Replacements in a minibinder for cytidine deaminase

The target is cytidine deaminase from Bacillota: MIIFYRKAFSMKVYELSDKDKELIEAALEMEKQNHDYGLHYRVVACALRCGNGEVYRGINIGKIHNSCAEYVAFGAAISNGQREFDTIVAVHAEAKNNIVTPCGNCRQLMMEYCPDIFVIINDETGKPVKVRARELLPYAYEEIIINDC

The starting minibinder is: NDNEFYERQVLHNIDLFEMDLEKIKKMPDKKELLKELIKRGNKIIERSKKYKELAKRMKKAQERAEKALQ

The two are predicted to dock like this:
Amino acid sequence: MIIFYRKAFSMKVYELSDKDKELIEAALEMEKQNHDYGLHYRVVACALRCGNGEVYRGINIGKIHNSCAEYVAFGAAISNGQREFDTIVAVHAEAKNNIVTPCGNCRQLMMEYCPDIFVIINDETGKPVKVRARELLPYAYEEIIINDC
Amino acid sequence: NDNEFYERQVLHNIDLFEMDLEKIKKMPDKKELLKELIKRGNKIIERSKKYKELAKRMKKAQERAEKALQ
């Protein structure tokens, strides 16, 4: 039972600040600005707050989630020189409280770049909270040097 | 506060619902899309119940979607 195993592995959760609620609003605005129902895809939008307080946003690209909204937001931030990351959230209109959890690829990305970034998720009761990214991917794959790296 | 935070999320979903309705109404093969939209609308109605003005707006939007399906 998935819920039972989650309760057996206690996670430190944090309440949302006002700035975190503003970050959710920024993601919702990005979703609304880019809403396209014509191809039967519903946009996922992401907002990423960096260490200096700047916010970068993205939407998912591709039918199979080849570029998740989180990847697009990180791509924008990193391309603009950001190297410190504070909090991230992804939203979708049909998700519980509009908040979606990151996919496995995005969890791995965060473990590589910013394992202590806060990720906004729903807890088991549906309440929005935030957790460190490292809590979402225990025993994450580590880079292994094979032959010439 | 938390109440205002959740209310803004419901408002956002109503805005998207209404935008989708206007797009779908213009489509030549709209019937299945309207059925899915109405199903989505039922979920928004439940979330909107505690916000009197949003509940009223969402009920009207759902009725418009149901009429368009006719």

All structures and binding outcomes here are computational predictions, and none has been measured.

Is the Q9E+H12R mutant predicted to be a stronger or weaker binder than the starting design?

Result: Much weaker. In the binder's first helix, Gln9 only grazes target Leu28, Asn97 and Asn98, while His12 rests against target Leu28 and Lys32 and hydrogen bonds to Glu31. The mutant has no reliable bound structure. Arginine may sit poorly beside the target's positive Lys32, but the replacements cannot be judged separately. The starting design remains the incumbent, the best so far and the parent of the next mutant.

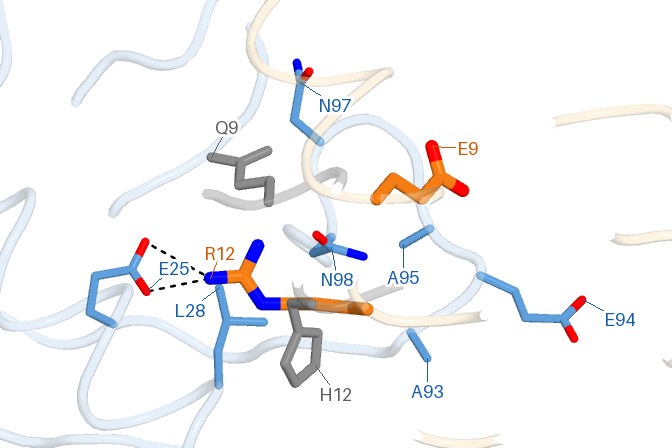
Q9E+H12R, with old side chains in gray, new ones in orange, and target residues including Leu28, Asn97 and Asn98 in blue. Dashes in these pictures mark polar contacts in a single prediction; some don't hold up in repeat predictions, and the text doesn't count them.

Up, down or flat: how does F5P+L16M+R47E affect predicted binding?

Result: Sharply down. In the incumbent, Phe5 lies against target Lys21 and Ile24, Leu16 against target Lys32 and His35, and Arg47 hydrogen bonds to target Asn98. The mutant cannot be placed confidently. Proline tends to disrupt helices and would also remove the aromatic contact, making it a plausible but unproven culprit.

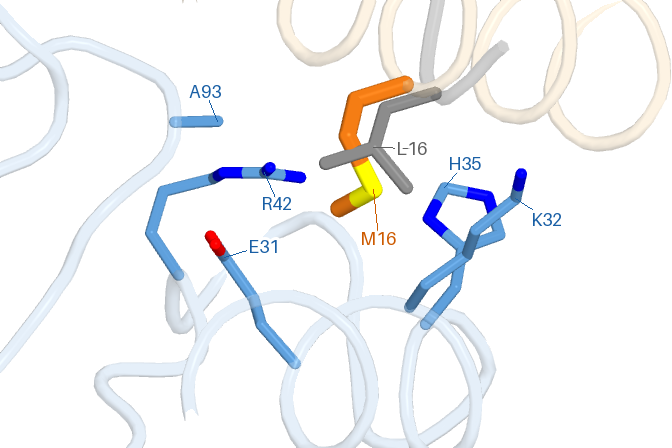
L16M, with target Glu31, Lys32 and His35.

Would N3D+K52E be expected to hurt the binder's grip on the target?

Result: No, predicted binding holds steady. Neither binder position has a lasting target contact before or after, which probably explains why the added negative charge matters little. As with any tie, the incumbent stays.

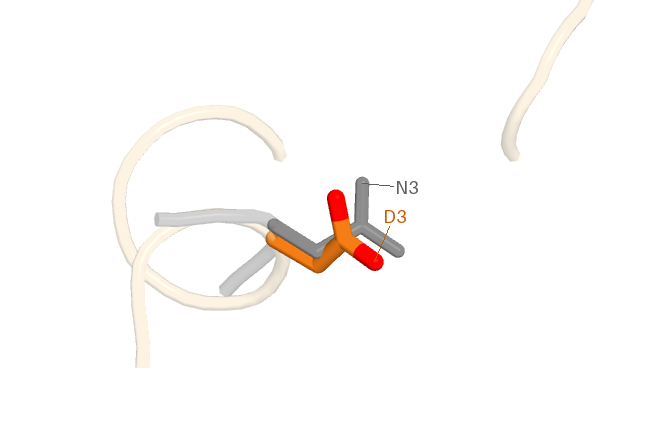
N3D, with no target residue near enough to draw.

Does M19R+R47K tend to improve or spoil modelled binding?

Result: It seems to do neither. Binder Arg19 keeps methionine's packing against target Lys32 and adds a hydrogen bond to that residue's backbone. Binder Lys47 loses arginine's hydrogen bond to target Asn98 and only brushes Ala95 and Asn97. The gain and loss may cancel, or both may be minor.

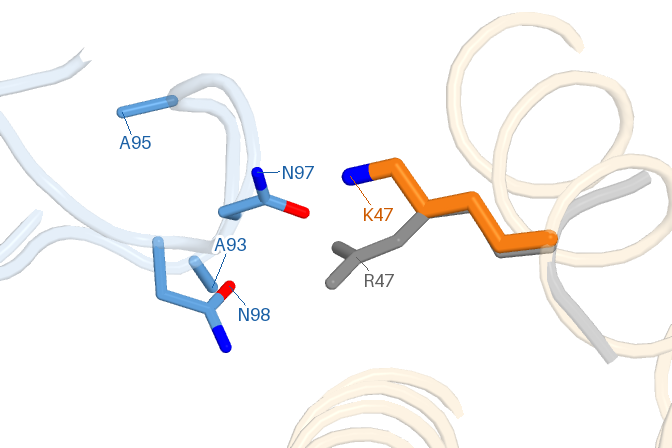
R47K, with target Ala95, Asn97 and Asn98.

Is L33I+R40S predicted to bind more strongly or more weakly than the incumbent?

Result: Neither, it is about on par. In the binder's second helix, Ile33 loses leucine's faint touch on target Tyr37. Binder Ser40 hydrogen bonds to target Glu94 in place of arginine's packing, and binder Lys43 gains a salt bridge to the same glutamate, which appears to accept different polar partners.

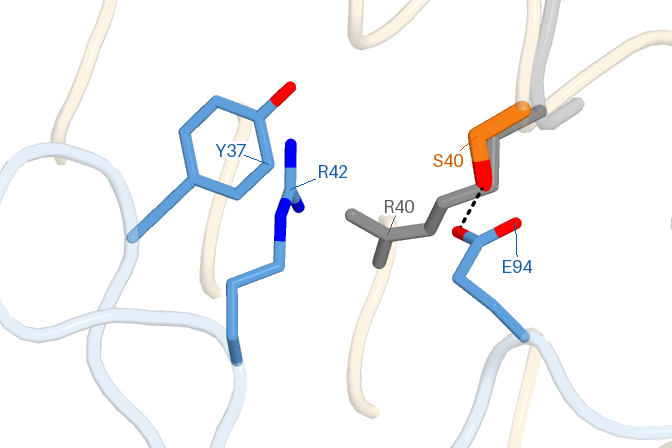
R40S, with target Tyr37, Arg42 and Glu94.

Does computed binding go up, go down or stay flat with Q9L+E36D?

Result: Up, by a large margin. Where binder Gln9 only skims the surface, Leu9 packs against target Asn97. Binder position 36 has no stable contact as either glutamate or aspartate. Leucine is therefore the likelier cause, although it is not tested alone: it favors helices and can fill space without burying a polar amide. Both replacements are carried forward in the new incumbent.

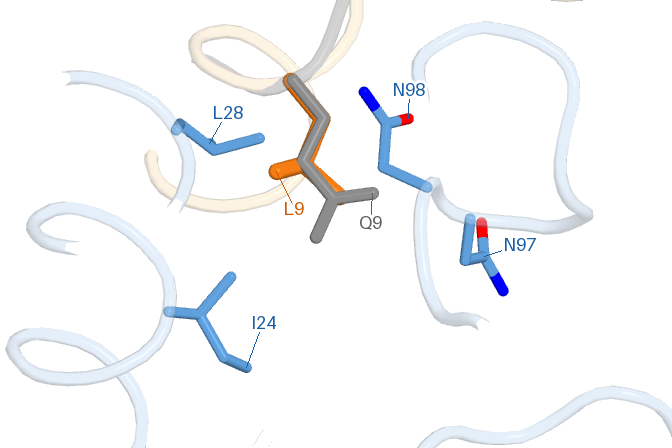
Q9L, with target Ile24, Leu28, Asn97 and Asn98.

Would M19L+D20G loosen the predicted grip?

Result: No, it should hold steady. Packing at binder position 19 shifts from target His35 to Lys32. Binder Asp20 hydrogen bonds to target His35 and lies against His35 and Tyr37, all of which glycine gives up. A new salt bridge from binder Arg40 to target Glu94 may compensate. Asp20 is dispensable in this combination, but the incumbent is unchanged.

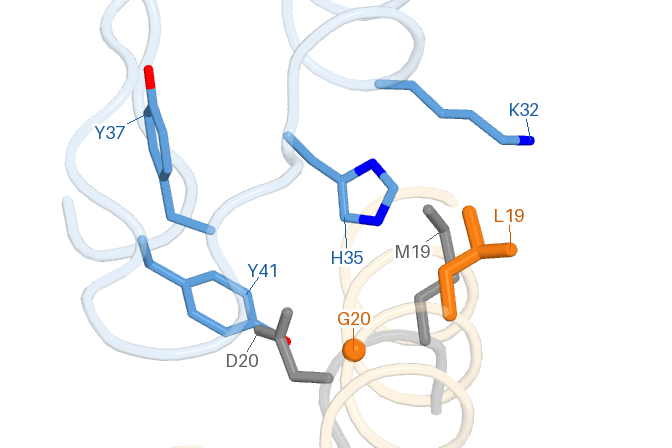
M19L+D20G, with target Lys32, His35 and Tyr37.

Is R8D+D36A expected to improve or spoil binding?

Result: It is expected to spoil it. Binder Arg8 packs against target Glu25 and forms a salt bridge with it, whereas Asp8 puts a negative charge beside that negative side chain. Binder position 36 still has no steady partner. Elsewhere, binder Leu9 gains packing with target Asn98 and binder Asp20 loses packing with target His35. Trading attraction for repulsion is the most likely explanation.

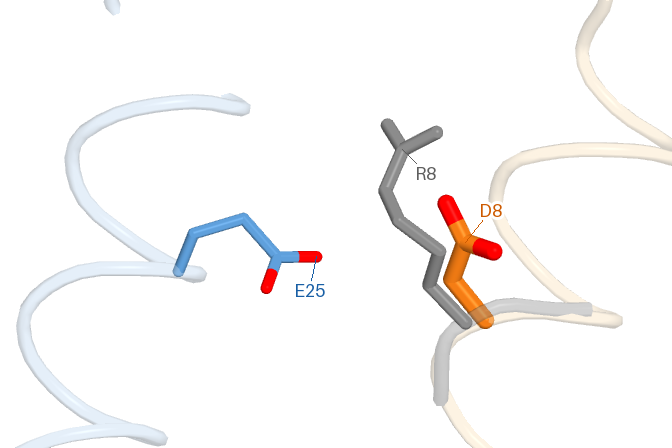
R8D, with target Glu25.

Is N13D+D20P+K23E a stronger or weaker predicted binder than the incumbent?

Result: Much weaker. Binder Asn13 sits against target Ala93 and hydrogen bonds to its backbone and to Asn98. Asp13 keeps only the Asn98 bond, probably because a carboxylate cannot donate a hydrogen bond. Binder Pro20 retains target Tyr37 but loses His35, and may strain the helix. Binder Glu23 forfeits lysine's salt bridge with target Asp36. Any of these losses could contribute.

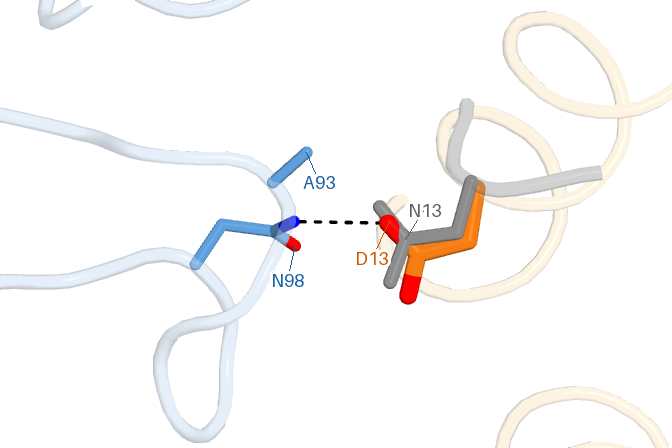
N13D, with target Ala93 and Asn98.

Up, down or flat: where does M19Q+D20L+R47Q take modelled binding?

Result: Down. Binder Gln19 leans on target Lys32 instead of His35. Binder Leu20 still meets target His35 but loses the hydrogen bond to it and the packing with Tyr37. Binder Gln47 gives up the bond to target Asn98 and scarcely reaches Ala93. New salt bridges, from binder Asp36 to target Arg42 and binder Lys43 to target Glu94, apparently do not make up the difference.

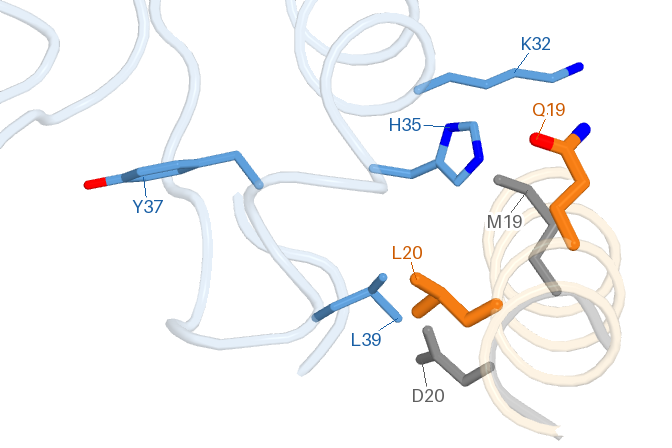
M19Q+D20L, with target Lys32, His35 and Tyr37.

Would Y6F+N13Y hurt the binder's hold on the target?

Result: Yes, it is predicted to weaken binding. Without the tyrosine hydroxyl, binder Phe6 keeps target Pro128 but loses Asn97. Binder Tyr13 packs against target Ala93 and Asn98, exchanging asparagine's hydrogen bonds for ones to the backbone of Ala95 and Asn97. Binder Leu16 trades target Glu31 for Ala93, and binder Arg47 loses its bond to target Asn98. The larger ring at position 13 may unsettle the fit around this target loop.

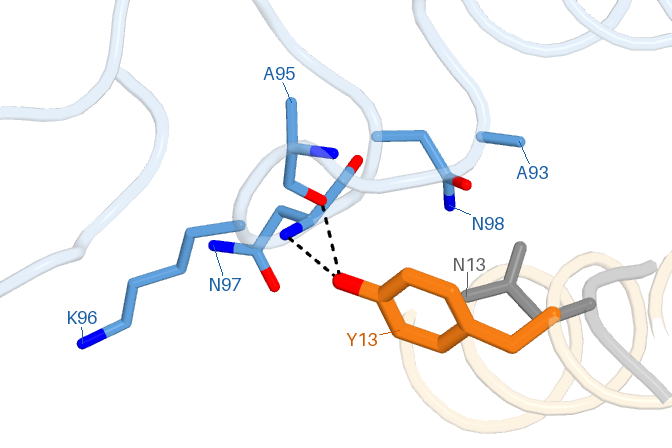
N13Y, with target Ala93, Ala95, Asn97 and Asn98.

Does D20V+K23Y tend to improve or spoil computed binding?

Result: It tends to spoil it. Binder Val20 touches target Tyr37 but no longer His35. Binder Tyr23 swaps the salt bridge with target Asp36 for packing against Tyr37 and Leu39. Binder Met27 also reaches target Leu39, and binder Arg40 pairs with target Glu94. The added contacts seem to be worth less than the polar ones they displace.

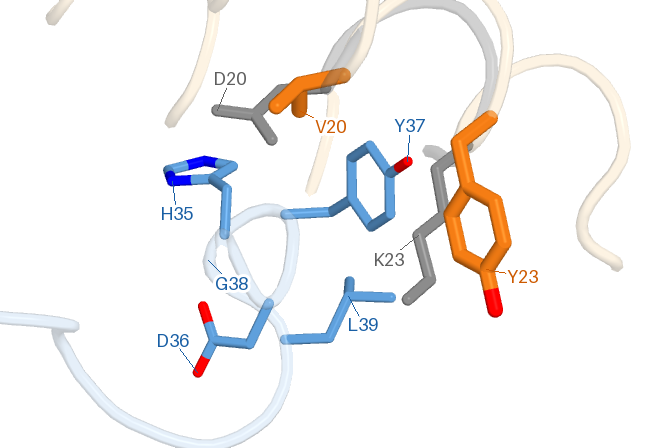
D20V+K23Y, with target His35, Asp36, Tyr37 and Leu39.

Is D2K+H12N+R40I expected to be a stronger or weaker binder than the incumbent?

Result: Far weaker. The incumbent's Asp2 forms a salt bridge with target Lys21, its His12 engages target Leu28, Glu31 and Lys32, and its Arg40 lies against target Glu94. No trustworthy complex emerges for the mutant. Lysine could repel target Lys21, and asparagine may be too small to stand in for the histidine ring, but neither effect is isolated.

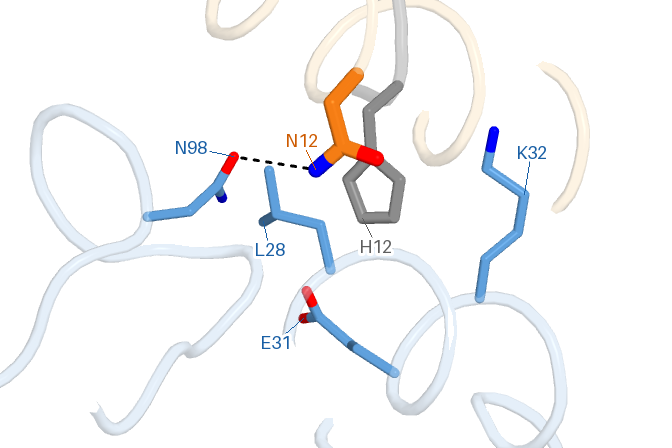
H12N, with target Leu28, Glu31 and Lys32.

Is predicted binding up, down or flat with F5Y+N13I+K23R?

Result: Steeply down. Binder Tyr5 keeps target Lys21 and Ile24 and adds Glu25. Binder Ile13 still meets target Ala93, but its side chain cannot make asparagine's hydrogen bonds. Binder Arg23 bonds to the backbone of target His35 instead of pairing with Asp36. Binder Arg8 also loses packing with target Glu25. These losses may outweigh new links from binder Arg40 to target Glu94 and from binder Arg47 to the backbone of target Ala93.

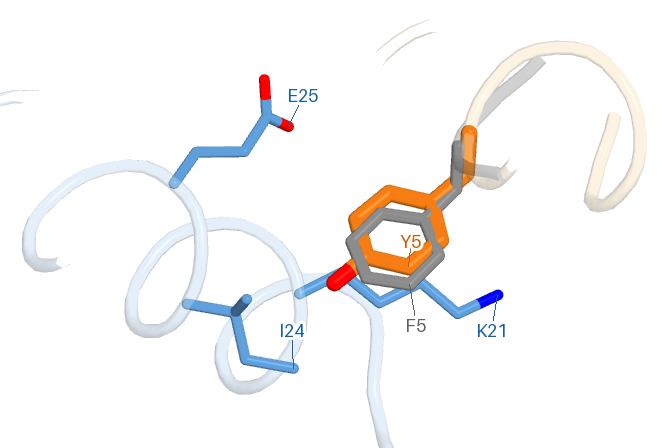
F5Y, with target Lys21, Ile24 and Glu25.

Would L33K+E63K+E66K hurt the modelled grip?

Result: No, it is predicted to improve it. Binder Leu33 hardly reaches target Gly38, whereas Lys33 lies against target Tyr37, and binder His12 gains packing with target Glu31. Lysine's long chain and positive tip can suit an aromatic ring. Positions 63 and 66, in the binder's third helix, have no lasting contact before or after, but their charge reversals could act at a distance, so Lys33 cannot take sole credit. All three replacements pass into the new incumbent.

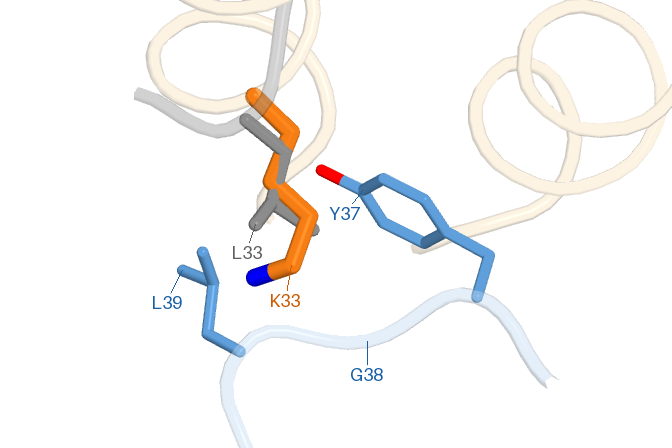
L33K, with target Tyr37, Gly38 and Leu39.

Is Y6R+L9Y predicted to improve or spoil binding?

Result: It is predicted to spoil it badly. Binder Arg6 loses tyrosine's contact with target Pro128 and finds no other. Binder Tyr9 keeps leucine's partners, target Asn97 and Asn98, and adds Leu28. Binder Glu4 takes over from Asp2 in the salt bridge to target Lys21, binder Arg8 gains target Leu28 and Glu29, and binder Arg47 loses target Asn98. This reshuffling suggests that the lost ring, the added bulk or both shift the helix.

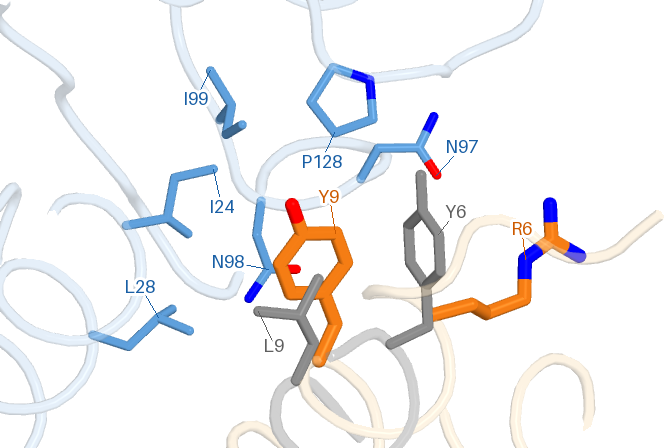
Y6R+L9Y, with target Leu28, Asn97, Asn98 and Pro128.

Is F5Y+L16Q computed to bind more strongly or more weakly than the incumbent?

Result: Much more weakly. The incumbent's Phe5 covers target Lys21 and Ile24, and its Leu16 nestles among target Glu31, Lys32 and His35. The mutant's placement is too uncertain to read contacts from. Even charged side chains offer carbon-rich stems for packing, and polar glutamine may suit those less well than leucine does, though Tyr5 may share the blame.

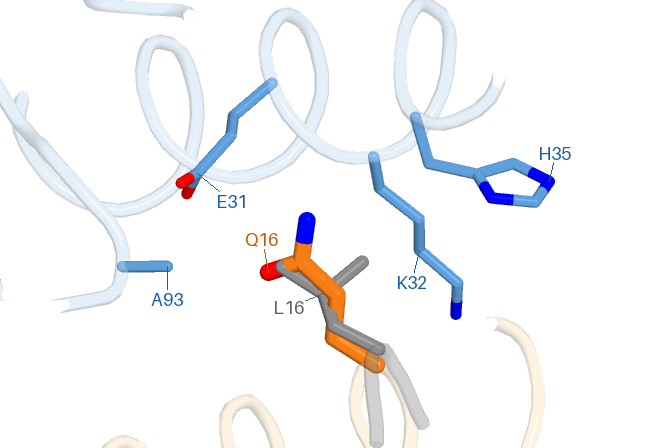
L16Q, with target Glu31, Lys32, His35 and Ala93.

Up, down or flat: what does F5H+Y6E+L16K do to expected binding?

Result: Far down. The replacements make the binder more polar where Phe5 meets target Lys21 and Ile24, Tyr6 meets target Pro128, and Leu16 meets target Glu31, Lys32 and His35. No dependable bound arrangement is found. Lost hydrophobic packing is a reasonable guess, perhaps worsened by repulsion between binder Lys16 and target Lys32.

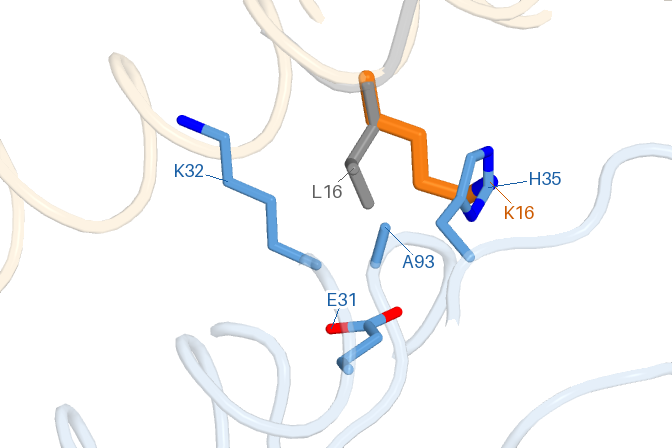
L16K, laid onto the earlier design's pose, with target Glu31, Lys32 and His35.

Would F5Y+R40K weaken the predicted grip?

Result: Yes, it is expected to weaken it. Binder Tyr5 touches target Lys21 and Ile24 just as phenylalanine does, and binder Lys40 keeps the packing with target Glu94 while adding a salt bridge. The contacts do not explain the decline, and the incumbent stays.

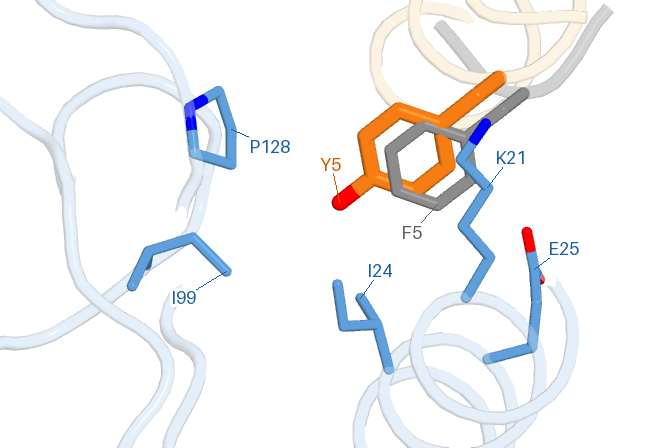
F5Y, with target Lys21, Ile24, Glu25, Ile99 and Pro128.

The best design overall carries Q9L+L33K+E36D+E63K+E66K. It has a confidently modelled interface and is predicted to bind far better than the start. Its sequence is: NDNEFYERLVLHNIDLFEMDLEKIKKMPDKKEKLKDLIKRGNKIIERSKKYKELAKRMKKAQKRAKKALQ

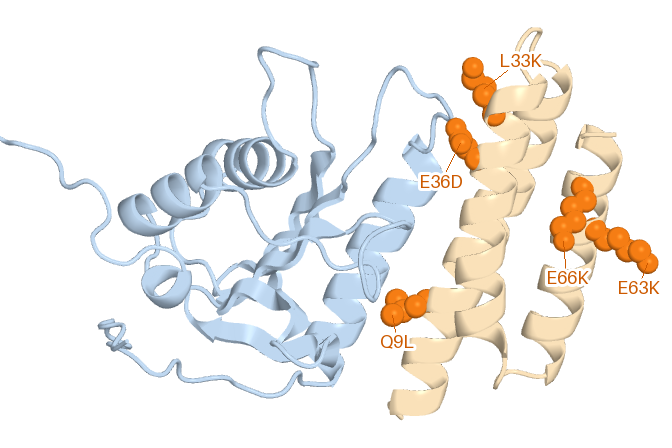
The whole final complex, with the target in pale blue, the binder in pale orange and the side chains that differ from the start as orange spheres.

What does this target want from a binder? Every mutant combines replacements, so preferences at single positions are inferences. The predictions favor a first helix with a well-fitted packing face: Phe5 against target Lys21 and Ile24, Tyr6 against target Pro128, Leu9 against target Asn97 and Asn98, His12 against target Leu28, Glu31 and Lys32, and Leu16 against target Glu31, Lys32 and His35. The largest predicted gain comes with a medium-sized hydrophobic side chain at position 9.

Around that face, the predictions favor matched polar partners. Binder Asp2, Arg8 and Lys23 pair with target Lys21, Glu25 and Asp36 respectively, and the amide of binder Asn13 bonds to target Ala93 and Asn98. Binder Asp15 also pairs with target Lys32, though it is never varied. Target Tyr37 is surrounded by binder Asp20, Ile24, Met27 and the favored Lys33. Binder positions 19, 40 and 47 tolerate some change, and position 20 accepts glycine in one combination, although mutants with proline, leucine or valine there fare worse.

The predictions favor avoiding proline in the first helix, like charges facing each other, more polar side chains at binder positions 5 and 16, charged ones at position 6, and replacement of binder His12 or Asn13. Extra contacts alone are a poor guide, since several mutants gain packing or salt bridges and still lose predicted binding.